A nanobody against a RelE/ParE family toxin, edit by edit

The surface this nanobody covered was a largely helical face of a type II toxin-antitoxin RelE/ParE family toxin from a Bacteroidota bacterium. Aromatic and aliphatic side chains lay there among lysines and glutamates, with a strand near the N-terminus along one edge. Nothing was tested at the bench, so all structures and effects on binding are model predictions.

Target: MAGIKDIIWTDKSKNDLKNIYEFISYTVNEKKVFDTISKIIEKVEILYKTPKAGQREPKFEELKKEYRRLIEQHCKIVYHIMEDPVYINRVFDSRQNPGKLTIK

Starting nanobody: QVQLVESGGGLVQAGGSLRLSCAASGSPLFLLSMGWYRQAPGKQREVVATSGLGGHTKYADSVKGRFTISRDNDKNTVDLQMNNLKPEDTADYYCRAELLIPIGPDEDYWGQGTQVTVSS

This is the structural model for those sequences.
Amino acid sequence: MAGIKDIIWTDKSKNDLKNIYEFISYTVNEKKVFDTISKIIEKVEILYKTPKAGQREPKFEELKKEYRRLIEQHCKIVYHIMEDPVYINRVFDSRQNPGKLTIK
Amino acid sequence: QVQLVESGGGLVQAGGSLRLSCAASGSPLFLLSMGWYRQAPGKQREVVATSGLGGHTKYADSVKGRFTISRDNDKNTVDLQMNNLKPEDTADYYCRAELLIPIGPDEDYWGQGTQVTVSS
Repeated sequence: MAGIKDIIWTDKSKNDLKNIYEFISYTVNEKKVFDTISKIIEKVEILYKTPKAGQREPKFEELKKEYRRLIEQHCKIVYHIMEDPVYINRVFDSRQNPGKLTIK
Repeated sequence: QVQLVESGGGLVQAGGSLRLSCAASGSPLFLLSMGWYRQAPGKQREVVATSGLGGHTKYADSVKGRFTISRDNDKNTVDLQMNNLKPEDTADYYCRAELLIPIGPDEDYWGQGTQVTVSS
């Protein structure tokens, strides 16, 4: 029971990736930012085959959707599952925003 | 800016094979999908095959078992191996790249196309 056909990156998650790109580009180098973003995308693409690979994210259970998370390096990828597709909601980089993490 | 350059088209007899190649240049960052589309004269452009960054592939029903898409993320290339070609495969073939993080005015990029003609 398995695969899904679509992964949809929300506008917020795309903006999160852009912010991570800009942060690493200005503080490290372009090769490092490419490697980091590519690994995040590759981790997410595991969900085509195994949509429940991420741990449940209990912080958001009150929203009546199945939220889960994947971890890649310093980044937390929050997603939720509909029947098909999977939605990538946020990508949090712990080095940028060590404070409160929200879906909003 | 992203530029896509296709190569490998040409004339081939039915039952033959061709390999198309598409190279992305101009610092294409973080492609979500690369793939091949085709358009025969008087018809709408249709998807042939796509490949995601992590290796997920999709094929049109009409080409399954005959065409194989492969992607090299280090070279930013996507190839289409076309076997057992049929006259109905005759079309202009276009490379497409979809960006996750658009760097520039566009989120989709298309090549200028390469012609495949399959004679009987």

Numbering is sequential along each chain, with no antibody scheme, and every edit is in the binder. At the start, the binder's Phe30 (CDR1), Leu53 (CDR2), and Leu100 and Ile101 (CDR3) supplied much of the nonpolar contact. Each variant was made from the current lead, initially this design, and compared with it.

L29F/L100Y left predicted affinity about where it was, and neither edit was kept. In CDR1, Leu29 had only grazed target Phe34, and Phe29 found no steady partner. Leu100 had nestled against target Trp9, Lys14, Leu17 and Ile41, whereas Tyr100 kept Ile41 and hydrogen bonded to Glu45. The new bond may have offset the lost packing.

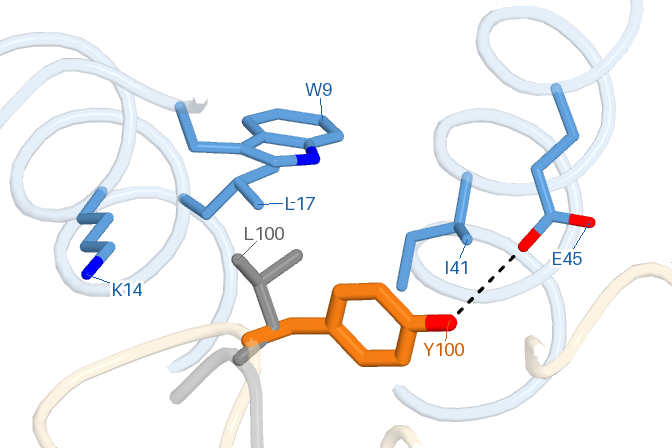
L100Y with target Trp9, Lys14, Leu17, Ile41 and Glu45, showing the old side chain in gray, the new one in orange and target residues in blue. Only one of the repeated predictions is pictured each time, with dashes for its possible hydrogen bonds; a bond that most other predictions lack is treated as absent in the text.

With L100E alone, predicted affinity fell. The model could not place this variant reliably, so its contacts are unknown. Leucine had occupied a mostly greasy patch around target Trp9, Leu17 and Ile41, where a carboxylate would probably lose water with little in return, even with Lys14 nearby.

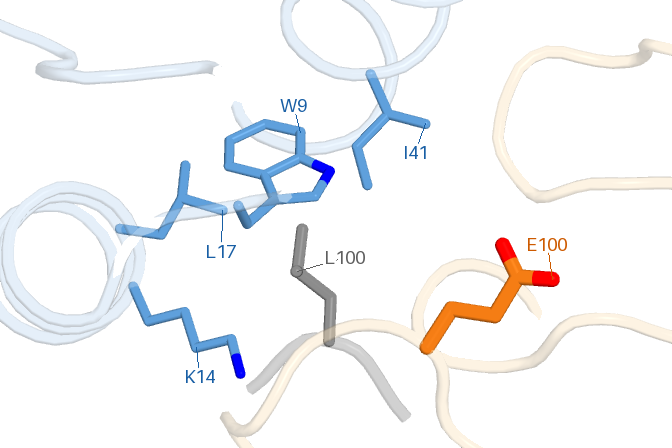
L100E beside target Trp9, Lys14, Leu17 and Ile41.

G52D/L53T/L100M lowered predicted affinity and gave no trustworthy binding arrangement. In CDR2, Gly52 had sat at the fringe of target Glu45, so aspartate may have brought like charges together. Threonine also offered less surface than Leu53 had laid against target Ser38, Ile41 and Glu42. Neither effect can be separated from that of Met100.

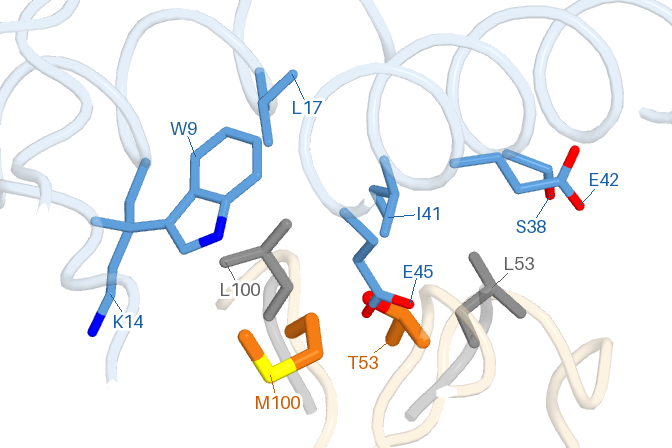
L100M and L53T overlaid on the earlier design's pose, with target Trp9, Leu17, Ser38, Ile41 and Glu45 among the residues drawn.

Predicted affinity also fell for L53P/L100N, whose placement was uncertain. Leu53 had made a backbone hydrogen bond to target Glu45, and proline has no backbone NH to donate. Asparagine meanwhile put a polar amide into the nonpolar site of Leu100. Either could have been responsible.

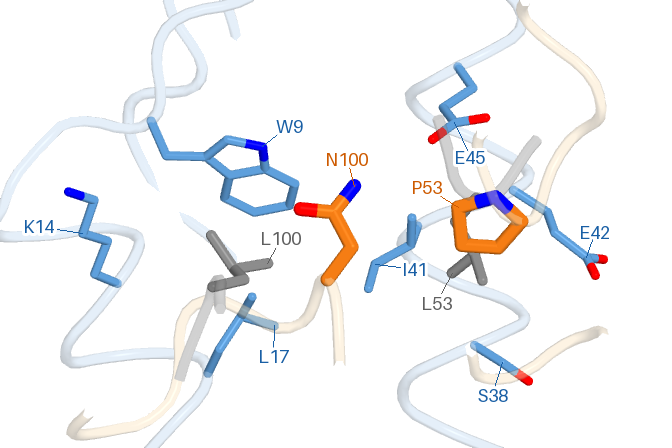
L53P and L100N near target Trp9, Leu17, Ser38, Ile41, Glu42 and Glu45.

L53E/G54R brought a fall in predicted affinity, again without a dependable model of the complex. Both original residues had hydrogen bonded to target Glu45 through their backbones. Arginine might seem a natural partner for that acid, but it arrived with a glutamate that may have been repelled by target Glu42 and Glu45.

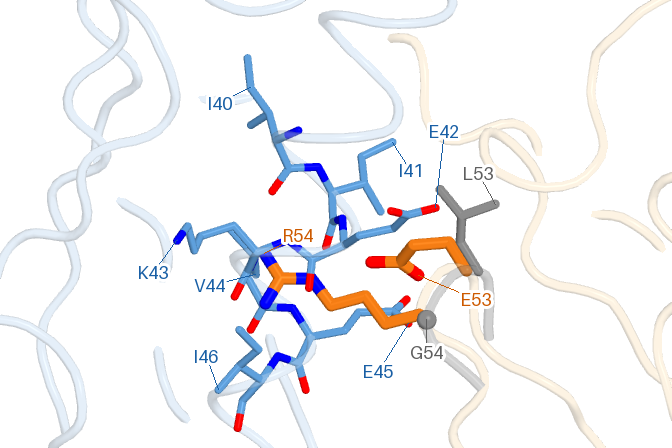
L53E and G54R laid onto the earlier design's pose, beside the target stretch from Ile40 to Ile46.

For G54Y/L100R, predicted affinity dropped and the docking was unresolved. A large ring could have crowded the backbone bond from Gly54 to target Glu45. Arg100 would also have brought a positive charge into the nonpolar patch, close to target Lys14. The starting design remained the current lead.

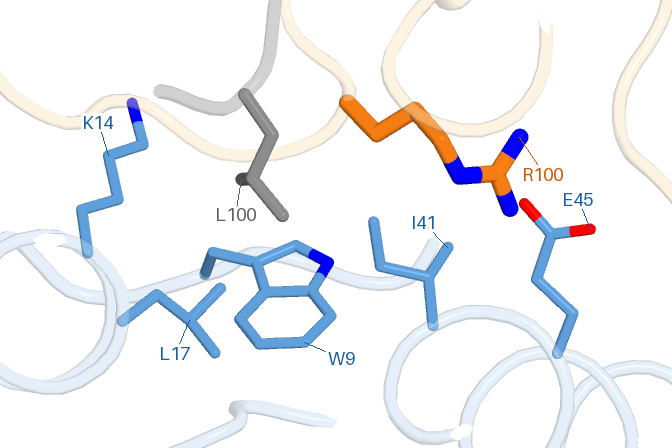
L100R on the earlier design's pose, with target Trp9, Lys14, Leu17, Ile41 and Glu45.

K58L made little difference to predicted affinity and was not adopted. Lys58 in CDR2 had formed a salt bridge with target Asp6 and a hydrogen bond to the backbone of Lys5. Leucine merely brushed Lys5, while the binder's Gly55 gained a backbone bond to target Glu45. Either that compensated, or the lysine's bonds were worth little, as is common where water competes for them.

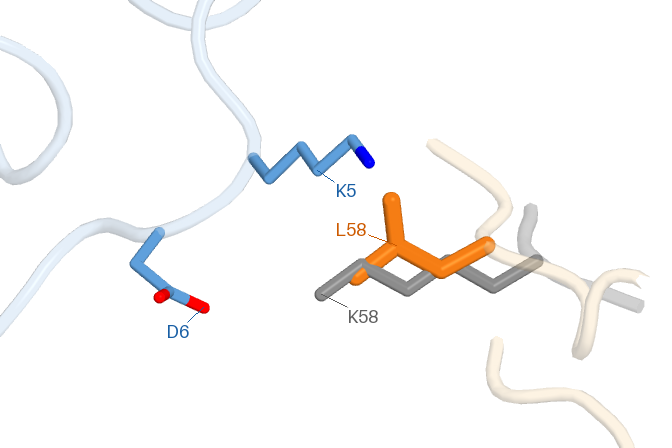
K58L next to target Lys5 and Asp6.

L53W raised predicted affinity and became the current lead. Leucine's contacts with target Ser38, Ile41 and Glu42, and its backbone bond to Glu45, gave way to contact between the new indole and target Trp9. A broad aromatic side chain plausibly covered this nonpolar face better, although the shift in contacts alone does not explain the gain.

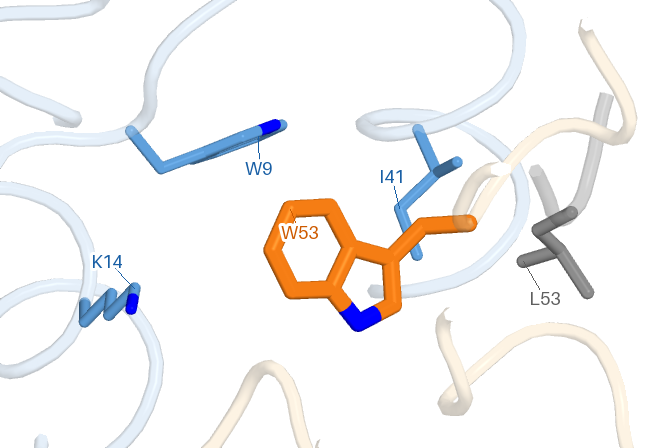
L53W with target Trp9, Lys14 and Ile41, the old binder laid onto the new pose.

F30G/L100F/I101R sent predicted affinity down sharply, leaving no credible pose. In the current lead, Phe30 lay against target Phe34, Ile37 and Ser38, and Ile101 against Leu17, Lys18, Tyr21 and Ile37. Removing one ring, enlarging Leu100 and adding a charge near target Lys18 probably disrupted much of the hydrophobic core, though each edit's share is unknown.

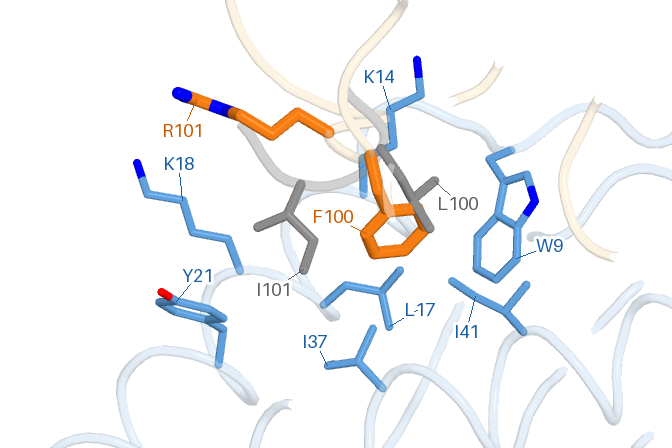
L100F and I101R on the earlier design's pose, with target Trp9, Lys14, Leu17, Lys18, Tyr21, Ile37 and Ile41.

With F30Y/L100I, predicted affinity fell and the binder could not be positioned with confidence. Tyrosine added a hydroxyl to the ring that had met target Phe34 and Ile37, and isoleucine moved the branch point of the side chain facing Trp9 and Leu17. Since both edits are chemically mild, at least one of these sites may be particular about fit.

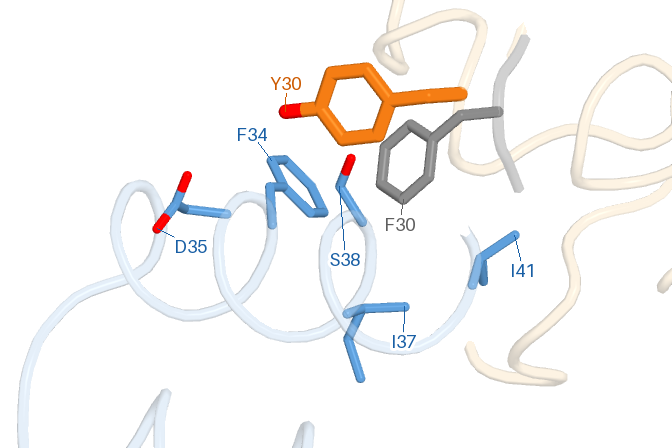
F30Y near target Phe34, Asp35, Ile37, Ser38 and Ile41.

G52S/G54T produced a large rise in predicted affinity, and both edits joined Trp53 in the current lead. Gly52 had lacked a stable contact, but Ser52 hydrogen bonded to target Glu45 and touched Tyr48. Thr54 kept glycine's backbone bond to Glu45, added a side-chain bond to it, and rested against Glu42 and Glu45. The backbone of Trp53 now bonded to Glu45 too. Small hydroxyl groups seem well suited to surrounding this carboxylate without crowding it.

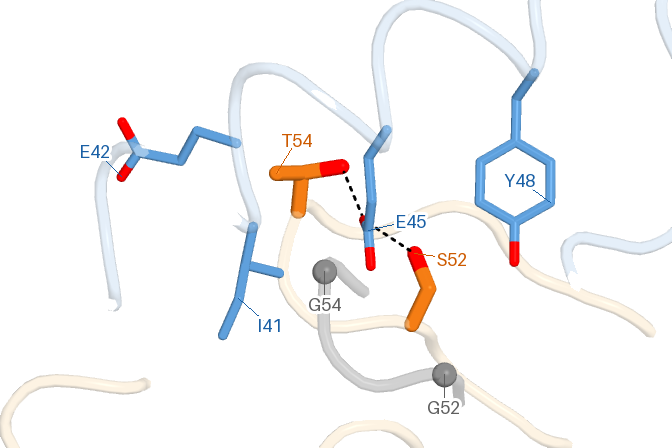
G54T and G52S with target Ile41, Glu42, Glu45 and Tyr48.

The reversion T54G reduced predicted affinity, so threonine stayed. Glycine retained its backbone bond to target Glu45 but lost the hydroxyl bond and the packing against Glu42 and Glu45. The neighboring bond from the binder's Trp53 vanished as well. This single edit showed that Thr54 contributed in its own right, perhaps partly by steadying the loop.

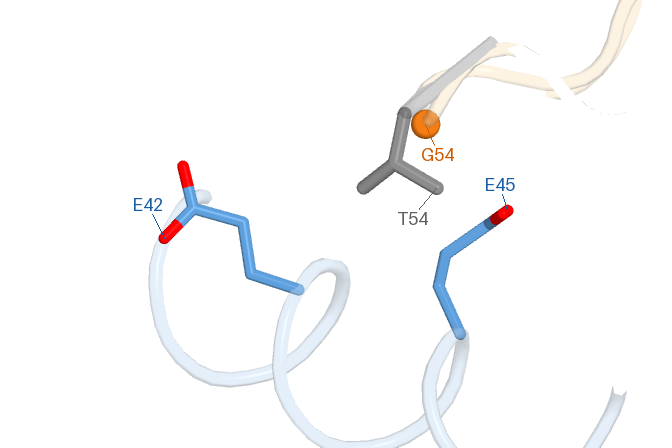
T54G beside target Glu42 and Glu45.

Predicted affinity fell steeply with F30I/H56L/E107Q, and no reliable complex emerged. Phe30 had contacted target Phe34, Ile37 and Ile41, and His56 in CDR2 had leaned on Tyr48. Glu107 in CDR3 had formed a salt bridge with target Lys14 while lying close to the like-charged Asp11. Losing the rings is a plausible cause, but the edits were not tested separately.

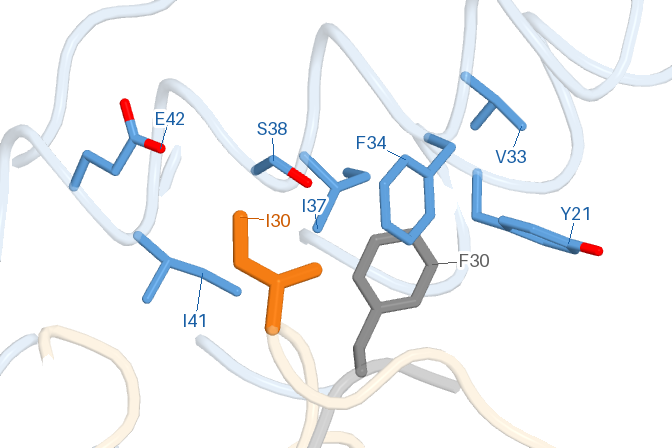
F30I laid onto the earlier design's pose, with target Tyr21, Val33, Phe34, Ile37 and Ile41 among the residues drawn.

L29F/T54G/E107D lowered predicted affinity. Phe29 again made no lasting contact. Asp107 kept the salt bridge to target Lys14, and the binder's Glu98 gained one with the same lysine. Gly54, however, scarcely reached target Glu45, and the backbone bond from Trp53 was lost. Given the earlier reversion, losing Thr54 is the likeliest explanation.

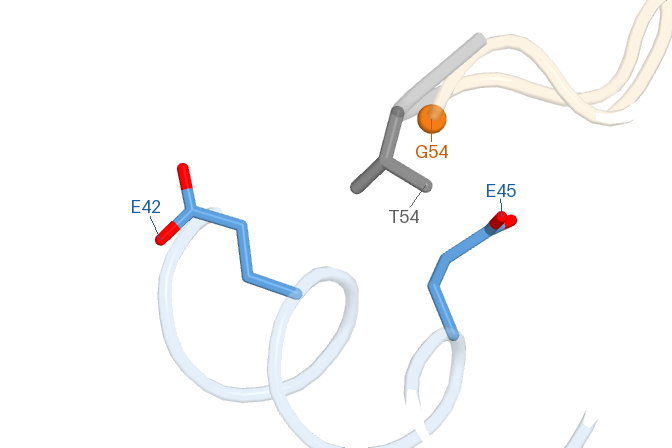
T54G with target Glu42 and Glu45.

W53P caused a large fall in predicted affinity. In the current lead, Trp53 lay against target Phe34 and Ile41, rather than Trp9, and bonded to Glu45 through its backbone. Proline only skimmed Ile41. Its neighbors suffered too, with Ser52 leaving target Tyr48 and Thr54 losing its backbone bond and packing with Glu45. New contacts from Thr54 to target Ile41 and from Pro102 to target Lys18 did not compensate. Proline probably cost the loop its shape as well as a ring and a donor.

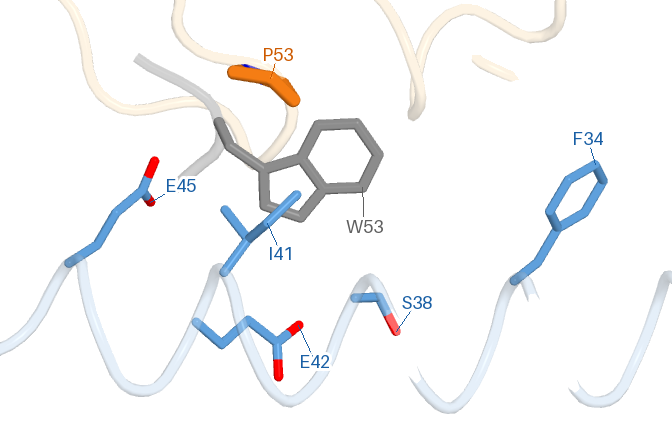
W53P with target Phe34, Ser38, Ile41, Glu42 and Glu45.

With L31Y/E98D/E107S, predicted affinity rose, and all three edits were kept. Position 31 in CDR1 had no steady target contact before or after. In CDR3, Asp98 gave up a marginal contact with target Lys14, while Ser107 shed both the Lys14 salt bridge and the unfavorable approach to Asp11. The binder's Ile101 gained contact with target Tyr21. Relieved repulsion or a better seated CDR3 could have helped, but no single edit can be credited.

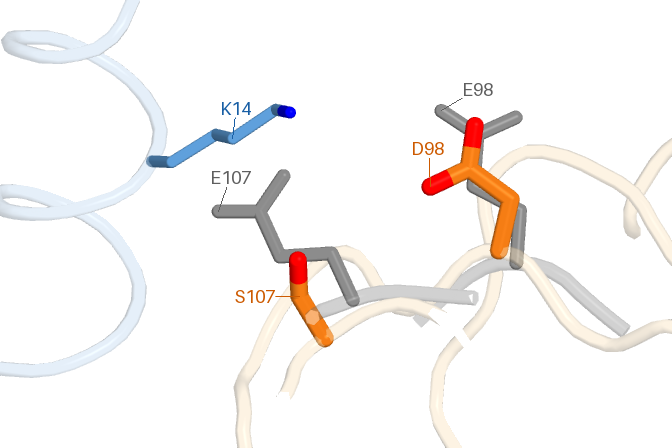
E107S and E98D near target Lys14.

That variant was the best overall, carrying L31Y/G52S/L53W/G54T/E98D/E107S. Its predicted affinity was far above that of the start, although confidence in the modelled interface was only moderate.

Final nanobody: QVQLVESGGGLVQAGGSLRLSCAASGSPLFYLSMGWYRQAPGKQREVVATSSWTGHTKYADSVKGRFTISRDNDKNTVDLQMNNLKPEDTADYYCRADLLIPIGPDSDYWGQGTQVTVSS

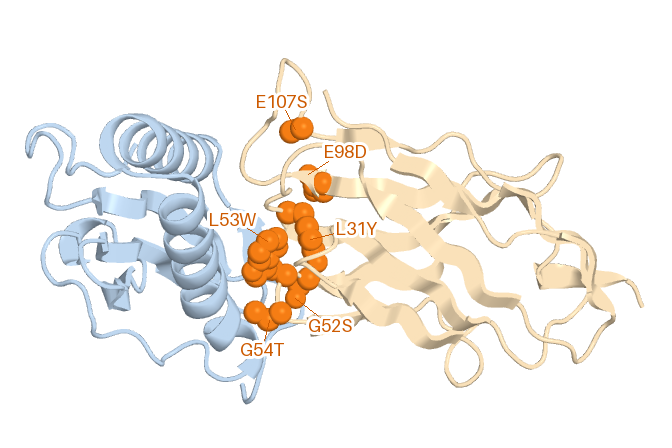
The whole final complex, with the target in pale blue, the binder in pale orange and side chains that differ from the start as orange spheres.

For this target, the predictions favor a hydrophobic core beside a cluster of hydrogen bonds. In the final model, the binder's Phe30 covered target Tyr21, Phe34, Ile37 and Ile41, and Trp53 covered Phe34, Ser38 and Ile41. Leu100 met target Trp9, Leu17 and Ile41, and Ile101 met Leu17, Lys18 and Tyr21. That points to aromatics at binder positions 30 and 53 and nonpolar side chains at 100 and 101, although 30 and 101 were never changed alone and a variant with Tyr100 held level.

Around target Glu45, the predictions favor small hydroxyl side chains at binder positions 52 and 54, with the firmest evidence for Thr54, and a free backbone NH at 53. His56 stayed against target Tyr48, while the salt bridges from Lys58 and Glu107 appeared dispensable. The clearest things to avoid are proline at 53, glycine at 54 and an acid at 100. Acids near target Glu45 and bulky residues at 54 also look unpromising, though they were tried only alongside other edits.